The target is a toxin from Devosia, possibly a single domain of it.

Target sequence: MPPPRISPAAQQDIDEIYLYGVLTYGPKQADSYTNSLRGAVLLIAEHPFMGRERDEVRPPIRLWHHEAHHLFYDLIDGTVVVQRVLHHSADWTELF

Starting nanobody (VHH), numbered sequentially along the chain: EVQLVESGGGLVQAGGSLRLSCVASGIDIGSHGMAWYRQPPGNERDWVATIFRLGTYYADSVKGRFTVSRDNAKNTLYLQMNSLEPEDTATYYCWDPWFSIWGQGTLVTVSS

Predicted structure:
């Protein structure tokens, strides 16, 4: 199974989450949360269909809930690609 | 498979400068944030600085004296340390928060 990929937009989302964590909770907690996000990405890559498919957007995207965030991903040529990582309260449908 | 190797530590007089390097293999350090930590003798690791694609951030104790940079072509993270003080004595580590990987550390000793 190909390793998962992180889109440029998702990487910026992850960097911003880390910065918020460092400034709000301190670097130890920010490091721990970032590691847990990577764990969630690896889990998605191992089980690509476990996230809920959402067809509010075209093409449809899959959503996995991880603590305070949703990971939005699709499957492109057999590879999981994480497209966004957004706070779970975010209005995401206009971003795709 | 993934490794971070720090170098450049040593003994330096107070007020002096030193440049640390962290060479990465098995990962692309330019694709995500990286950090420097330090562990003074007998103490816990303290955060020093973090570098993202879009910016750098520093602990208050090192602002204006330390500068983080990276050379993506060499897959290397740097810490330039100026105006060193004895309180800066520590083993310095680079840290990859995404892969949860520490280097083995490089010792910096600042003498008065």
């Amino acid at each position: 199974m190909p390793p998962p990929r992180i889109s440029p937009a998702a990487q910026q989302d992850i960097d911003e989450i880390y910065l918020y964590g460092v400034l709000t909770y301190g670097p130890k907690q920010a490091d721990s949360y970032t590691n847990s996000l990577r764990g969630a990405v690896l889990l998605i890559a191992e089980h690509p269909f476990m996230g809920r498919e959402r067809d509010e957007v075209r093409p449809p995207i899959r959503l996995w809930h991880h603590e305070a965030h949703h990971l939005f991903y699709d499957l492109i040529d057999g590879t999981v690609v994480v497209q966004r990582v957004l706070h779970h309260s975010a209005d995401w449908t206009e971003l795709f | 498979e993934v490794q971070l190797v720090e170098s450049g530590g040593g003994l330096v007089q107070a007020g002096g400068s030193l440049r640390l390097s962290c060479v990465a293999s098995g990962i692309d350090i330019g694709s995500h944030g990286m950090a420097w930590y330090r562990q003074p003798p007998g103490n816990e690791r303290d955060w020093v600085a973090t570098i993202f694609r879009l910016g750098t951030y520093y602990a208050d104790s090192v602002k204006g004296r330390f500068t983080v940079s990276r050379d993506n072509a060499k897959n290397t993270l740097y810490l330039q340390m100026n105006s060193l003080e004895p309180e800066d004595t520590a083993t310095y580590y680079c840290w990859d928060p995404w892969f949860s990987i520490w280097g083995q550390g490089t010792l910096v000793t600042v003498s008065s």

Every structure and binding effect described here is computed, and none has been measured.

The first candidate swaps Gly30 to Asp in the binder's CDR1, and the predicted effect on binding is neutral. Neither the glycine nor the aspartate keeps up any contact with the target, so the added negative charge has no partner there. The starting design remains the incumbent.

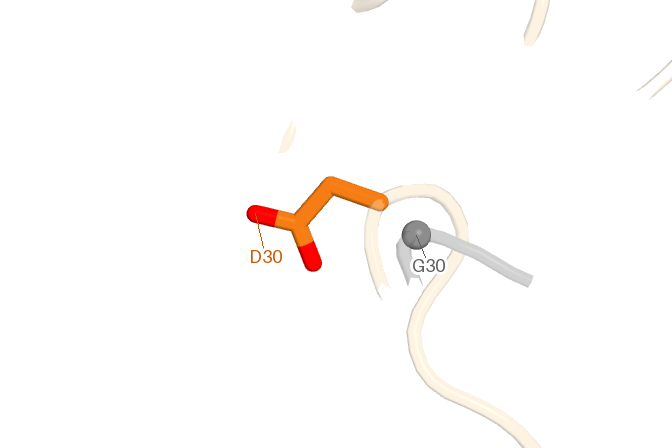
Gly30 to Asp, with no target residue near enough to draw; in the close-ups, old side chains are gray, new ones orange and target residues blue. The close-ups each come from a single predicted structure, whose polar contacts are dashed; the discussion ignores those that don't recur across predictions.

The next candidate combines Gly33 to Asp in CDR1 with Ser100 to Gly in CDR3, and the computed effect is severely detrimental. In the incumbent, Gly33 grazes the target's Asp15 and Ser100 forms a hydrogen bond to the target's Asn35. The variant yields no reliable bound structure. A carboxylate placed beside Asp15 could be both crowded and repelled, while the glycine at 100 gives up a hydrogen-bonding hydroxyl. The damage cannot be assigned to either swap alone, and neither is kept.

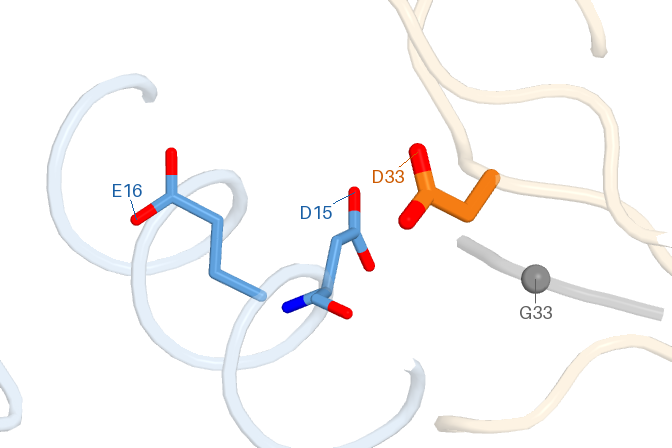
Gly33 to Asp, shown with the target's Asp15 and Glu16.

With Arg53 to Val in CDR2, we would expect weaker binding than the incumbent's. The arginine lightly touches the target's Pro8, Gln12 and Asp15, whereas the short valine reaches only Asp15. The neighboring binder residue Leu54 gains a contact with the target's Glu16, evidently too little to compensate. Lost reach, or lost positive charge near an acidic surface, may be responsible. Arg53 stays.

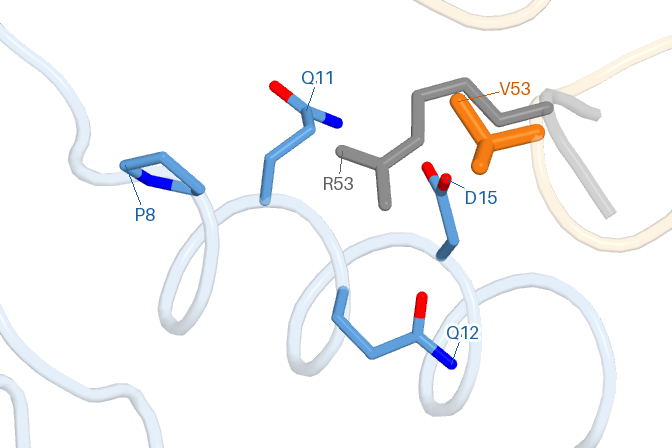
Arg53 to Val, shown with the target's Pro8, Gln11, Gln12 and Asp15.

Swapping Thr56 to Met, also in CDR2, gives parity in predicted affinity. Neither side chain has a lasting contact with the target. A longer hydrophobic group is generally useful only when it has a surface to lie against, and this one finds none on the toxin. The incumbent is unchanged.

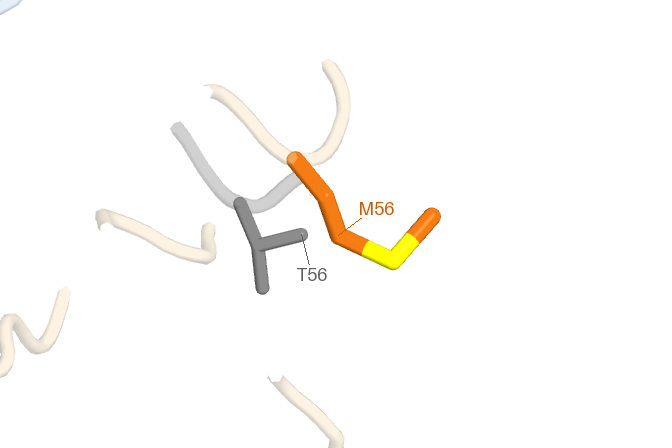
Thr56 to Met, with no target residue within drawing range.

Against the incumbent, a candidate carrying Ser31 to Thr in CDR1 and Trp95 to Arg in CDR3 is predicted to bind better. Threonine brushes the target's Gln11, just as serine does. The visible change is at 95: tryptophan rests against the target's Asp31 and hydrogen-bonds to it, while arginine forms a salt bridge with it. Pairing a guanidinium group with a carboxylate is a plausible source of the gain, although the two swaps are not tested separately. Both pass into the new incumbent.

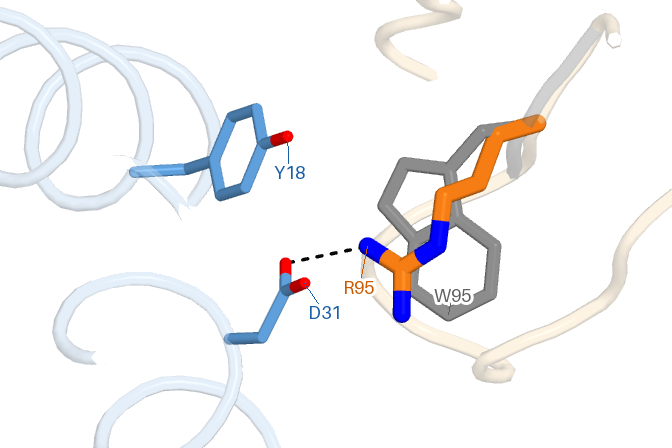
Trp95 to Arg, shown with the target's Tyr18 and Asp31, the old binder laid onto the new pose.

Following the swap of Phe52 to Ser in CDR2, modelled binding is enhanced. The phenylalanine lies across the target's Asp15, Glu16 and Leu19. Serine keeps only the Asp15 contact, and the binder's Leu54 takes up packing against Glu16. A bulky nonpolar ring may be a poor neighbor for two carboxylates, which prefer water or polar partners, and removing it may also let the loop settle. Touching more of the target is not always an advantage. Ser52 is carried forward.

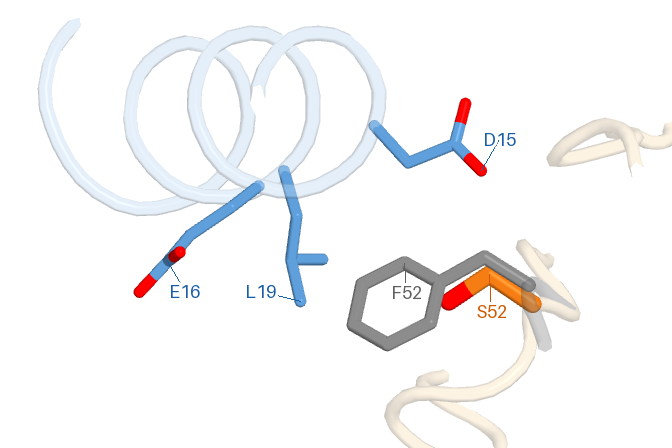
Phe52 to Ser, shown with the target's Asp15, Glu16 and Leu19.

When Gly33 to Arg is evaluated in CDR1, the computed verdict is strongly unfavorable. The incumbent's Gly33 now makes a backbone hydrogen bond to the target's Asp15, and with arginine in its place no convincing complex emerges. A positive charge might seem well suited to that aspartate, yet this variant fails like the earlier one containing Asp33. The likeliest reading is steric: the backbone comes so close to the target's helix that little room is left for a side chain. Glycine is retained.

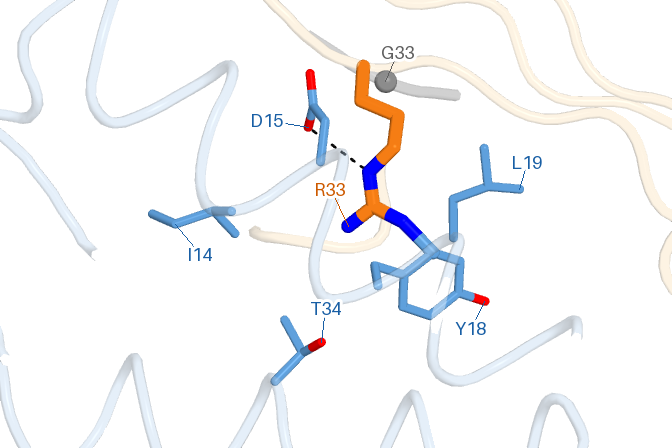
Gly33 to Arg, shown with the target's Ile14, Asp15, Tyr18, Leu19 and Thr34.

The predicted effect of Arg95 to Tyr, in CDR3, is neutral. The salt bridge to the target's Asp31 gives way to simple packing. Elsewhere, the binder's Thr50 gains contact with the target's Tyr18, and both Ser100 and the backbone of Trp98 engage the target's Asn35. Meanwhile CDR1 loses the contact of His32 with Gln11 and the hydrogen bond of Gly33 to Asp15. These changes appear to cancel, suggesting that a salt bridge is only one way to serve this site. The incumbent keeps Arg95.

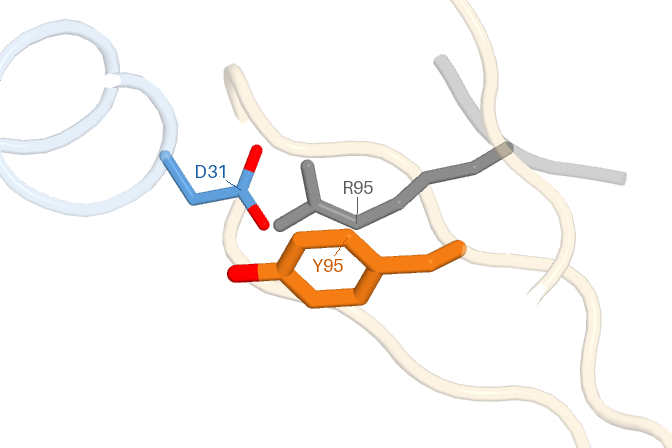
Arg95 to Tyr, shown with the target's Asp31.

For the Ile29 to Glu variant in CDR1, the expectation is stronger binding than the incumbent's. Isoleucine has no persistent target contact, and glutamate only just reaches the target's Ile6. More happens at a distance: the binder's Thr50, Leu-facing Tyr57 and Pro97 gain contacts with the target's Tyr18, Leu23 and Asp31, respectively. In exchange, the binder's His32 leaves Gln11, Tyr37 loses a hydrogen bond to Tyr18, and Trp98 leaves Val41. The binder seems to shift slightly, but the contacts offer no clear explanation of the gain. Glu29 joins the incumbent.

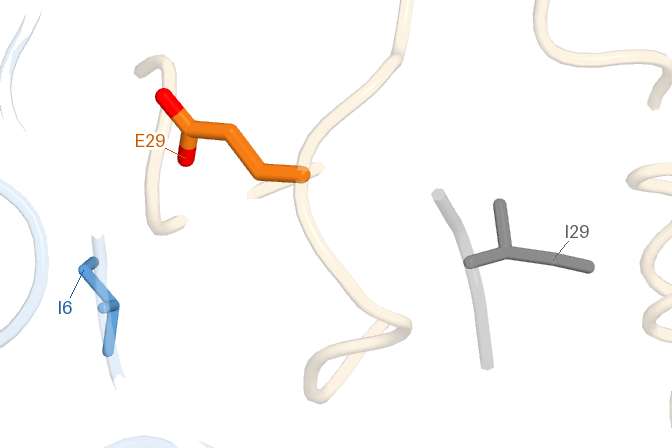
Ile29 to Glu, shown with the target's Ile6, the old binder laid onto the new pose.

Gly30 to Asp, tried again on this incumbent, brings a large loss in predicted affinity. The glycine now skims the target's Gln11, while aspartate holds no contact. The three interactions lost with the preceding swap return, but the binder's Pro97 parts from the target's Asp31, and Trp98 from Thr34. With Glu29 next door, a second acid may strain the loop, or its present shape may need glycine's flexibility. A swap that is harmless in one background can be costly in another. Gly30 stays.

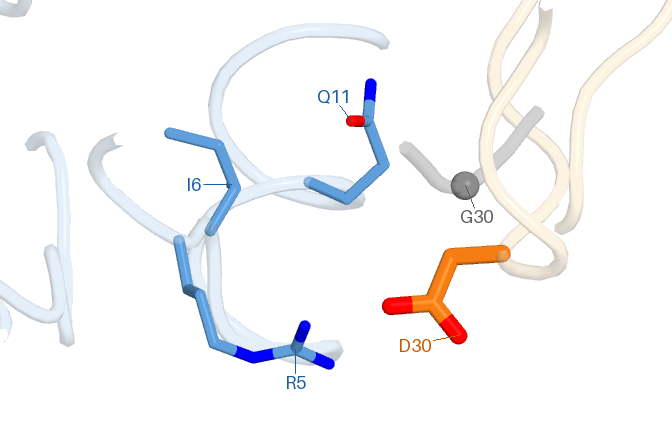
Gly30 to Asp, shown with the target's Arg5, Ile6 and Gln11.

Relative to the incumbent, Thr31 to Pro in CDR1 binds better in the prediction. Threonine makes only glancing contact with the target's Gln11 and Asp15, whereas proline sits firmly against Gln11 and Ile14. Its neighbors in the loop engage as well: Glu29 packs against the target's Arg5 and forms a salt bridge with it, and the backbone of His32 hydrogen-bonds to Asp15. Proline's ring supplies a compact nonpolar surface and restricts the backbone, which probably holds CDR1 in a shape suited to these partners. The swap is adopted.

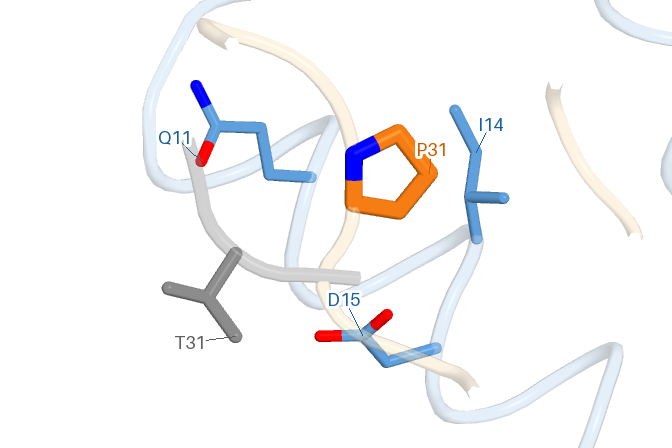
Thr31 to Pro, shown with the target's Gln11, Ile14 and Asp15, the old binder laid onto the new pose.

After Tyr57 to Leu in CDR2, computed binding is strengthened. Both side chains lie on the same hydrophobic patch, formed by the target's Leu19, Val22 and Leu23, so the list of partners does not explain the difference. A branched aliphatic side chain may nest among these residues more snugly than a flat ring with a polar hydroxyl. Leu57 becomes part of the incumbent.

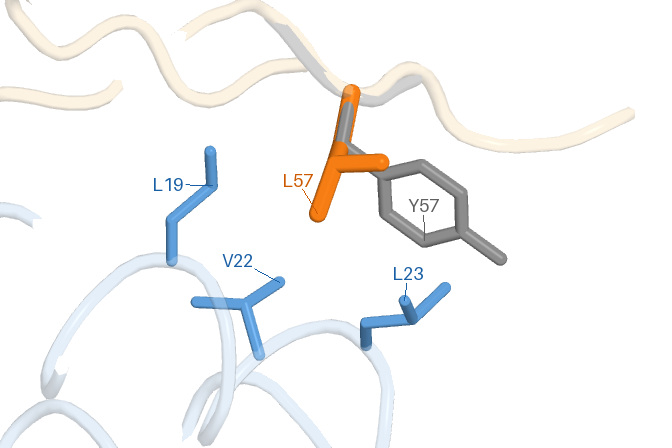
Tyr57 to Leu, shown with the target's Leu19, Val22 and Leu23.

Trp98 to Glu, in CDR3, is assessed next, and the prediction is sharply unfavorable. The tryptophan fits among the target's Ile6, Ile14, Thr34, Leu37 and Arg38, and its backbone hydrogen-bonds to Asn35. With glutamate, no dependable binding arrangement is found. Although Arg38 offers an opposite charge, the site is largely nonpolar, and a small acid can presumably neither fill it nor repay the cost of shedding water. Trp98 behaves as an anchor and is kept.

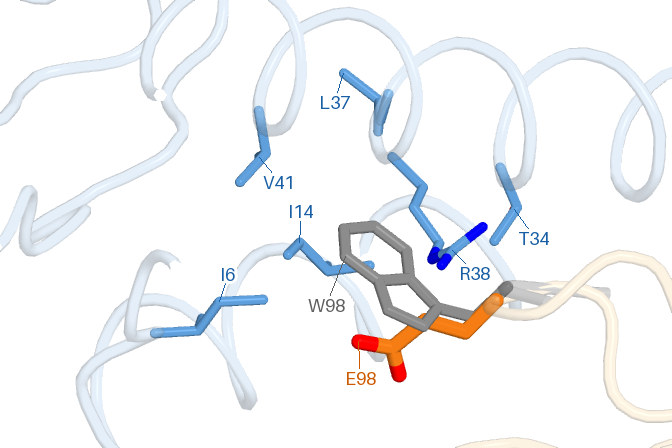
Trp98 to Glu, shown with the target's Ile6, Ile14, Thr34, Leu37, Arg38 and Val41, the variant laid onto the earlier design's pose.

The modelled effect of Ala35 to Leu, at the end of CDR1, is heavily detrimental. Alanine just meets the target's Tyr18, and leucine presses against it. The binder's Leu54 and Arg95 add packing on the target's Asp15 and Asp31, respectively, but two hydrogen bonds to those same aspartates disappear, one from the Gly33 backbone and one from the framework residue Tyr37. The larger side chain probably acts as a wedge, disturbing the precise geometry that hydrogen bonds require. Alanine remains.

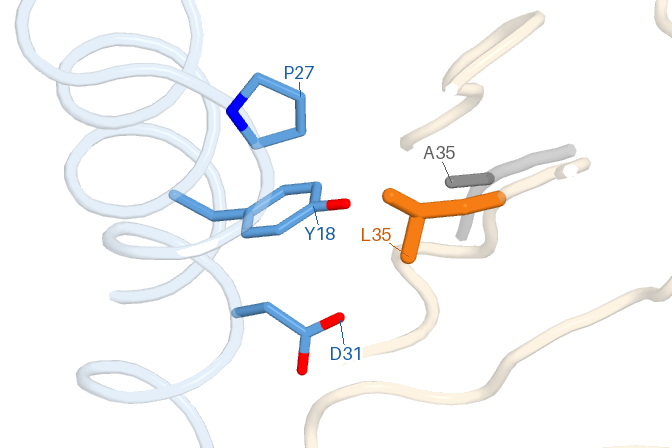
Ala35 to Leu, shown with the target's Tyr18, Pro27 and Asp31.

With Leu57 to Phe in CDR2, binding is expected to fall below the incumbent's. Phenylalanine keeps leucine's contacts with the target's Leu19 and Leu23 but misses Val22. Both aromatic residues tried here fare worse than leucine, and phenylalanine has no hydroxyl, so shape is a likelier explanation than polarity alone. The incumbent retains Leu57.

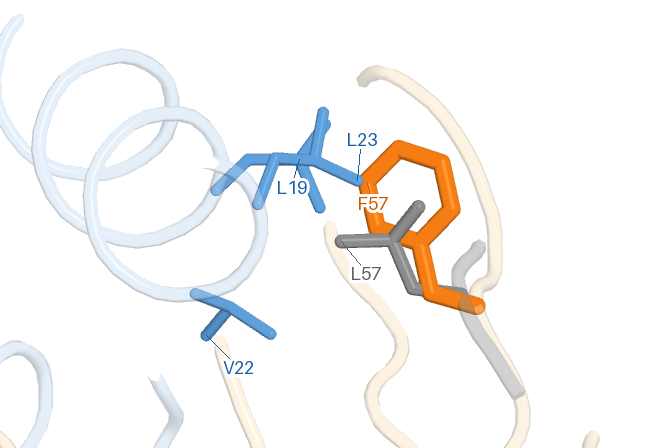
Leu57 to Phe, shown with the target's Leu19, Val22 and Leu23.

Pairing Ser52 to Gly with Arg53 to Phe, both in CDR2, leaves predicted affinity level with the incumbent's. Glycine gives up serine's packing on the target's Asp15 and only skirts Leu19. Phenylalanine exchanges arginine's faint contacts with Gln11, Gln12 and Asp15 for firmer packing on Gln12. The swaps may offset each other, or each may matter little. The pair does show that a positive charge at 53 is dispensable in this setting. Neither is adopted.

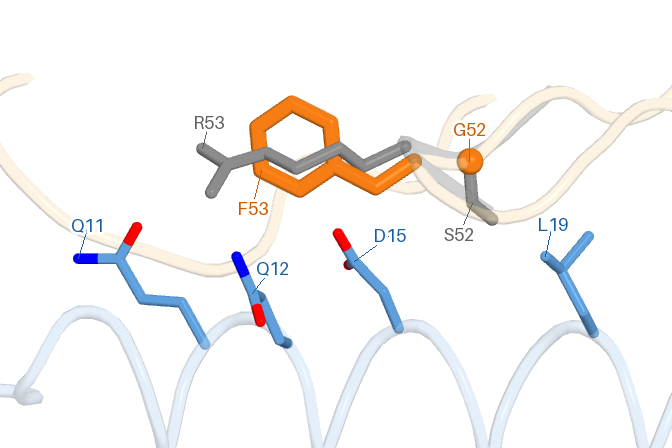
Ser52 to Gly and Arg53 to Phe, shown with the target's Gln11, Gln12, Asp15 and Leu19.

The best design overall is therefore the incumbent that emerged from Tyr57 to Leu. It differs from the start by Glu29, Pro31, Ser52, Leu57 and Arg95. It is predicted to bind far better than the starting nanobody, and its interface is modelled with confidence.

Its sequence is: EVQLVESGGGLVQAGGSLRLSCVASGIDEGPHGMAWYRQPPGNERDWVATISRLGTLYADSVKGRFTVSRDNAKNTLYLQMNSLEPEDTATYYCRDPWFSIWGQGTLVTVSS

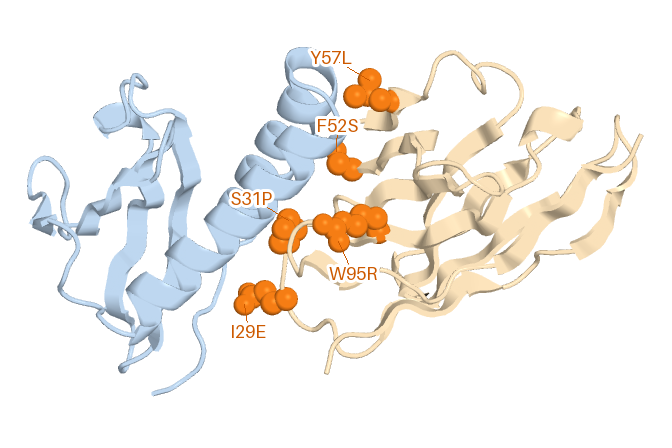
The whole final complex, with the target pale blue, the binder pale orange and the side chains that differ from the start as orange spheres.

Against this mostly helical surface, the predictions favor two kinds of hydrophobic contact. One is a large aromatic anchor, the binder's Trp98, among the target's Ile6, Ile14, Thr34, Leu37 and Arg38, flanked by Pro97 and Phe99. The other is a branched aliphatic residue, Leu57, on the target's Leu19, Val22 and Leu23, with the framework's Trp47 covering Val22 and Pro27 nearby.

They also favor polar partners for the target's charges. Its Asp31 is met by the binder's Tyr37 and Arg95, though tyrosine at 95 does about as well. Its Asp15 takes backbone hydrogen bonds from His32 and Gly33, with a small residue at 52 alongside. Its Arg5 pairs with Glu29, in a loop where Pro31 rests on the target's Ile14 and glycine is preferred at 30.

The predictions disfavor bulk at binder positions 33 and 35, where the two proteins approach closely, as well as phenylalanine at 52, valine in place of Arg53, aromatic rings at 57, an aspartate at 30 beside Glu29, and an acid in place of the tryptophan anchor.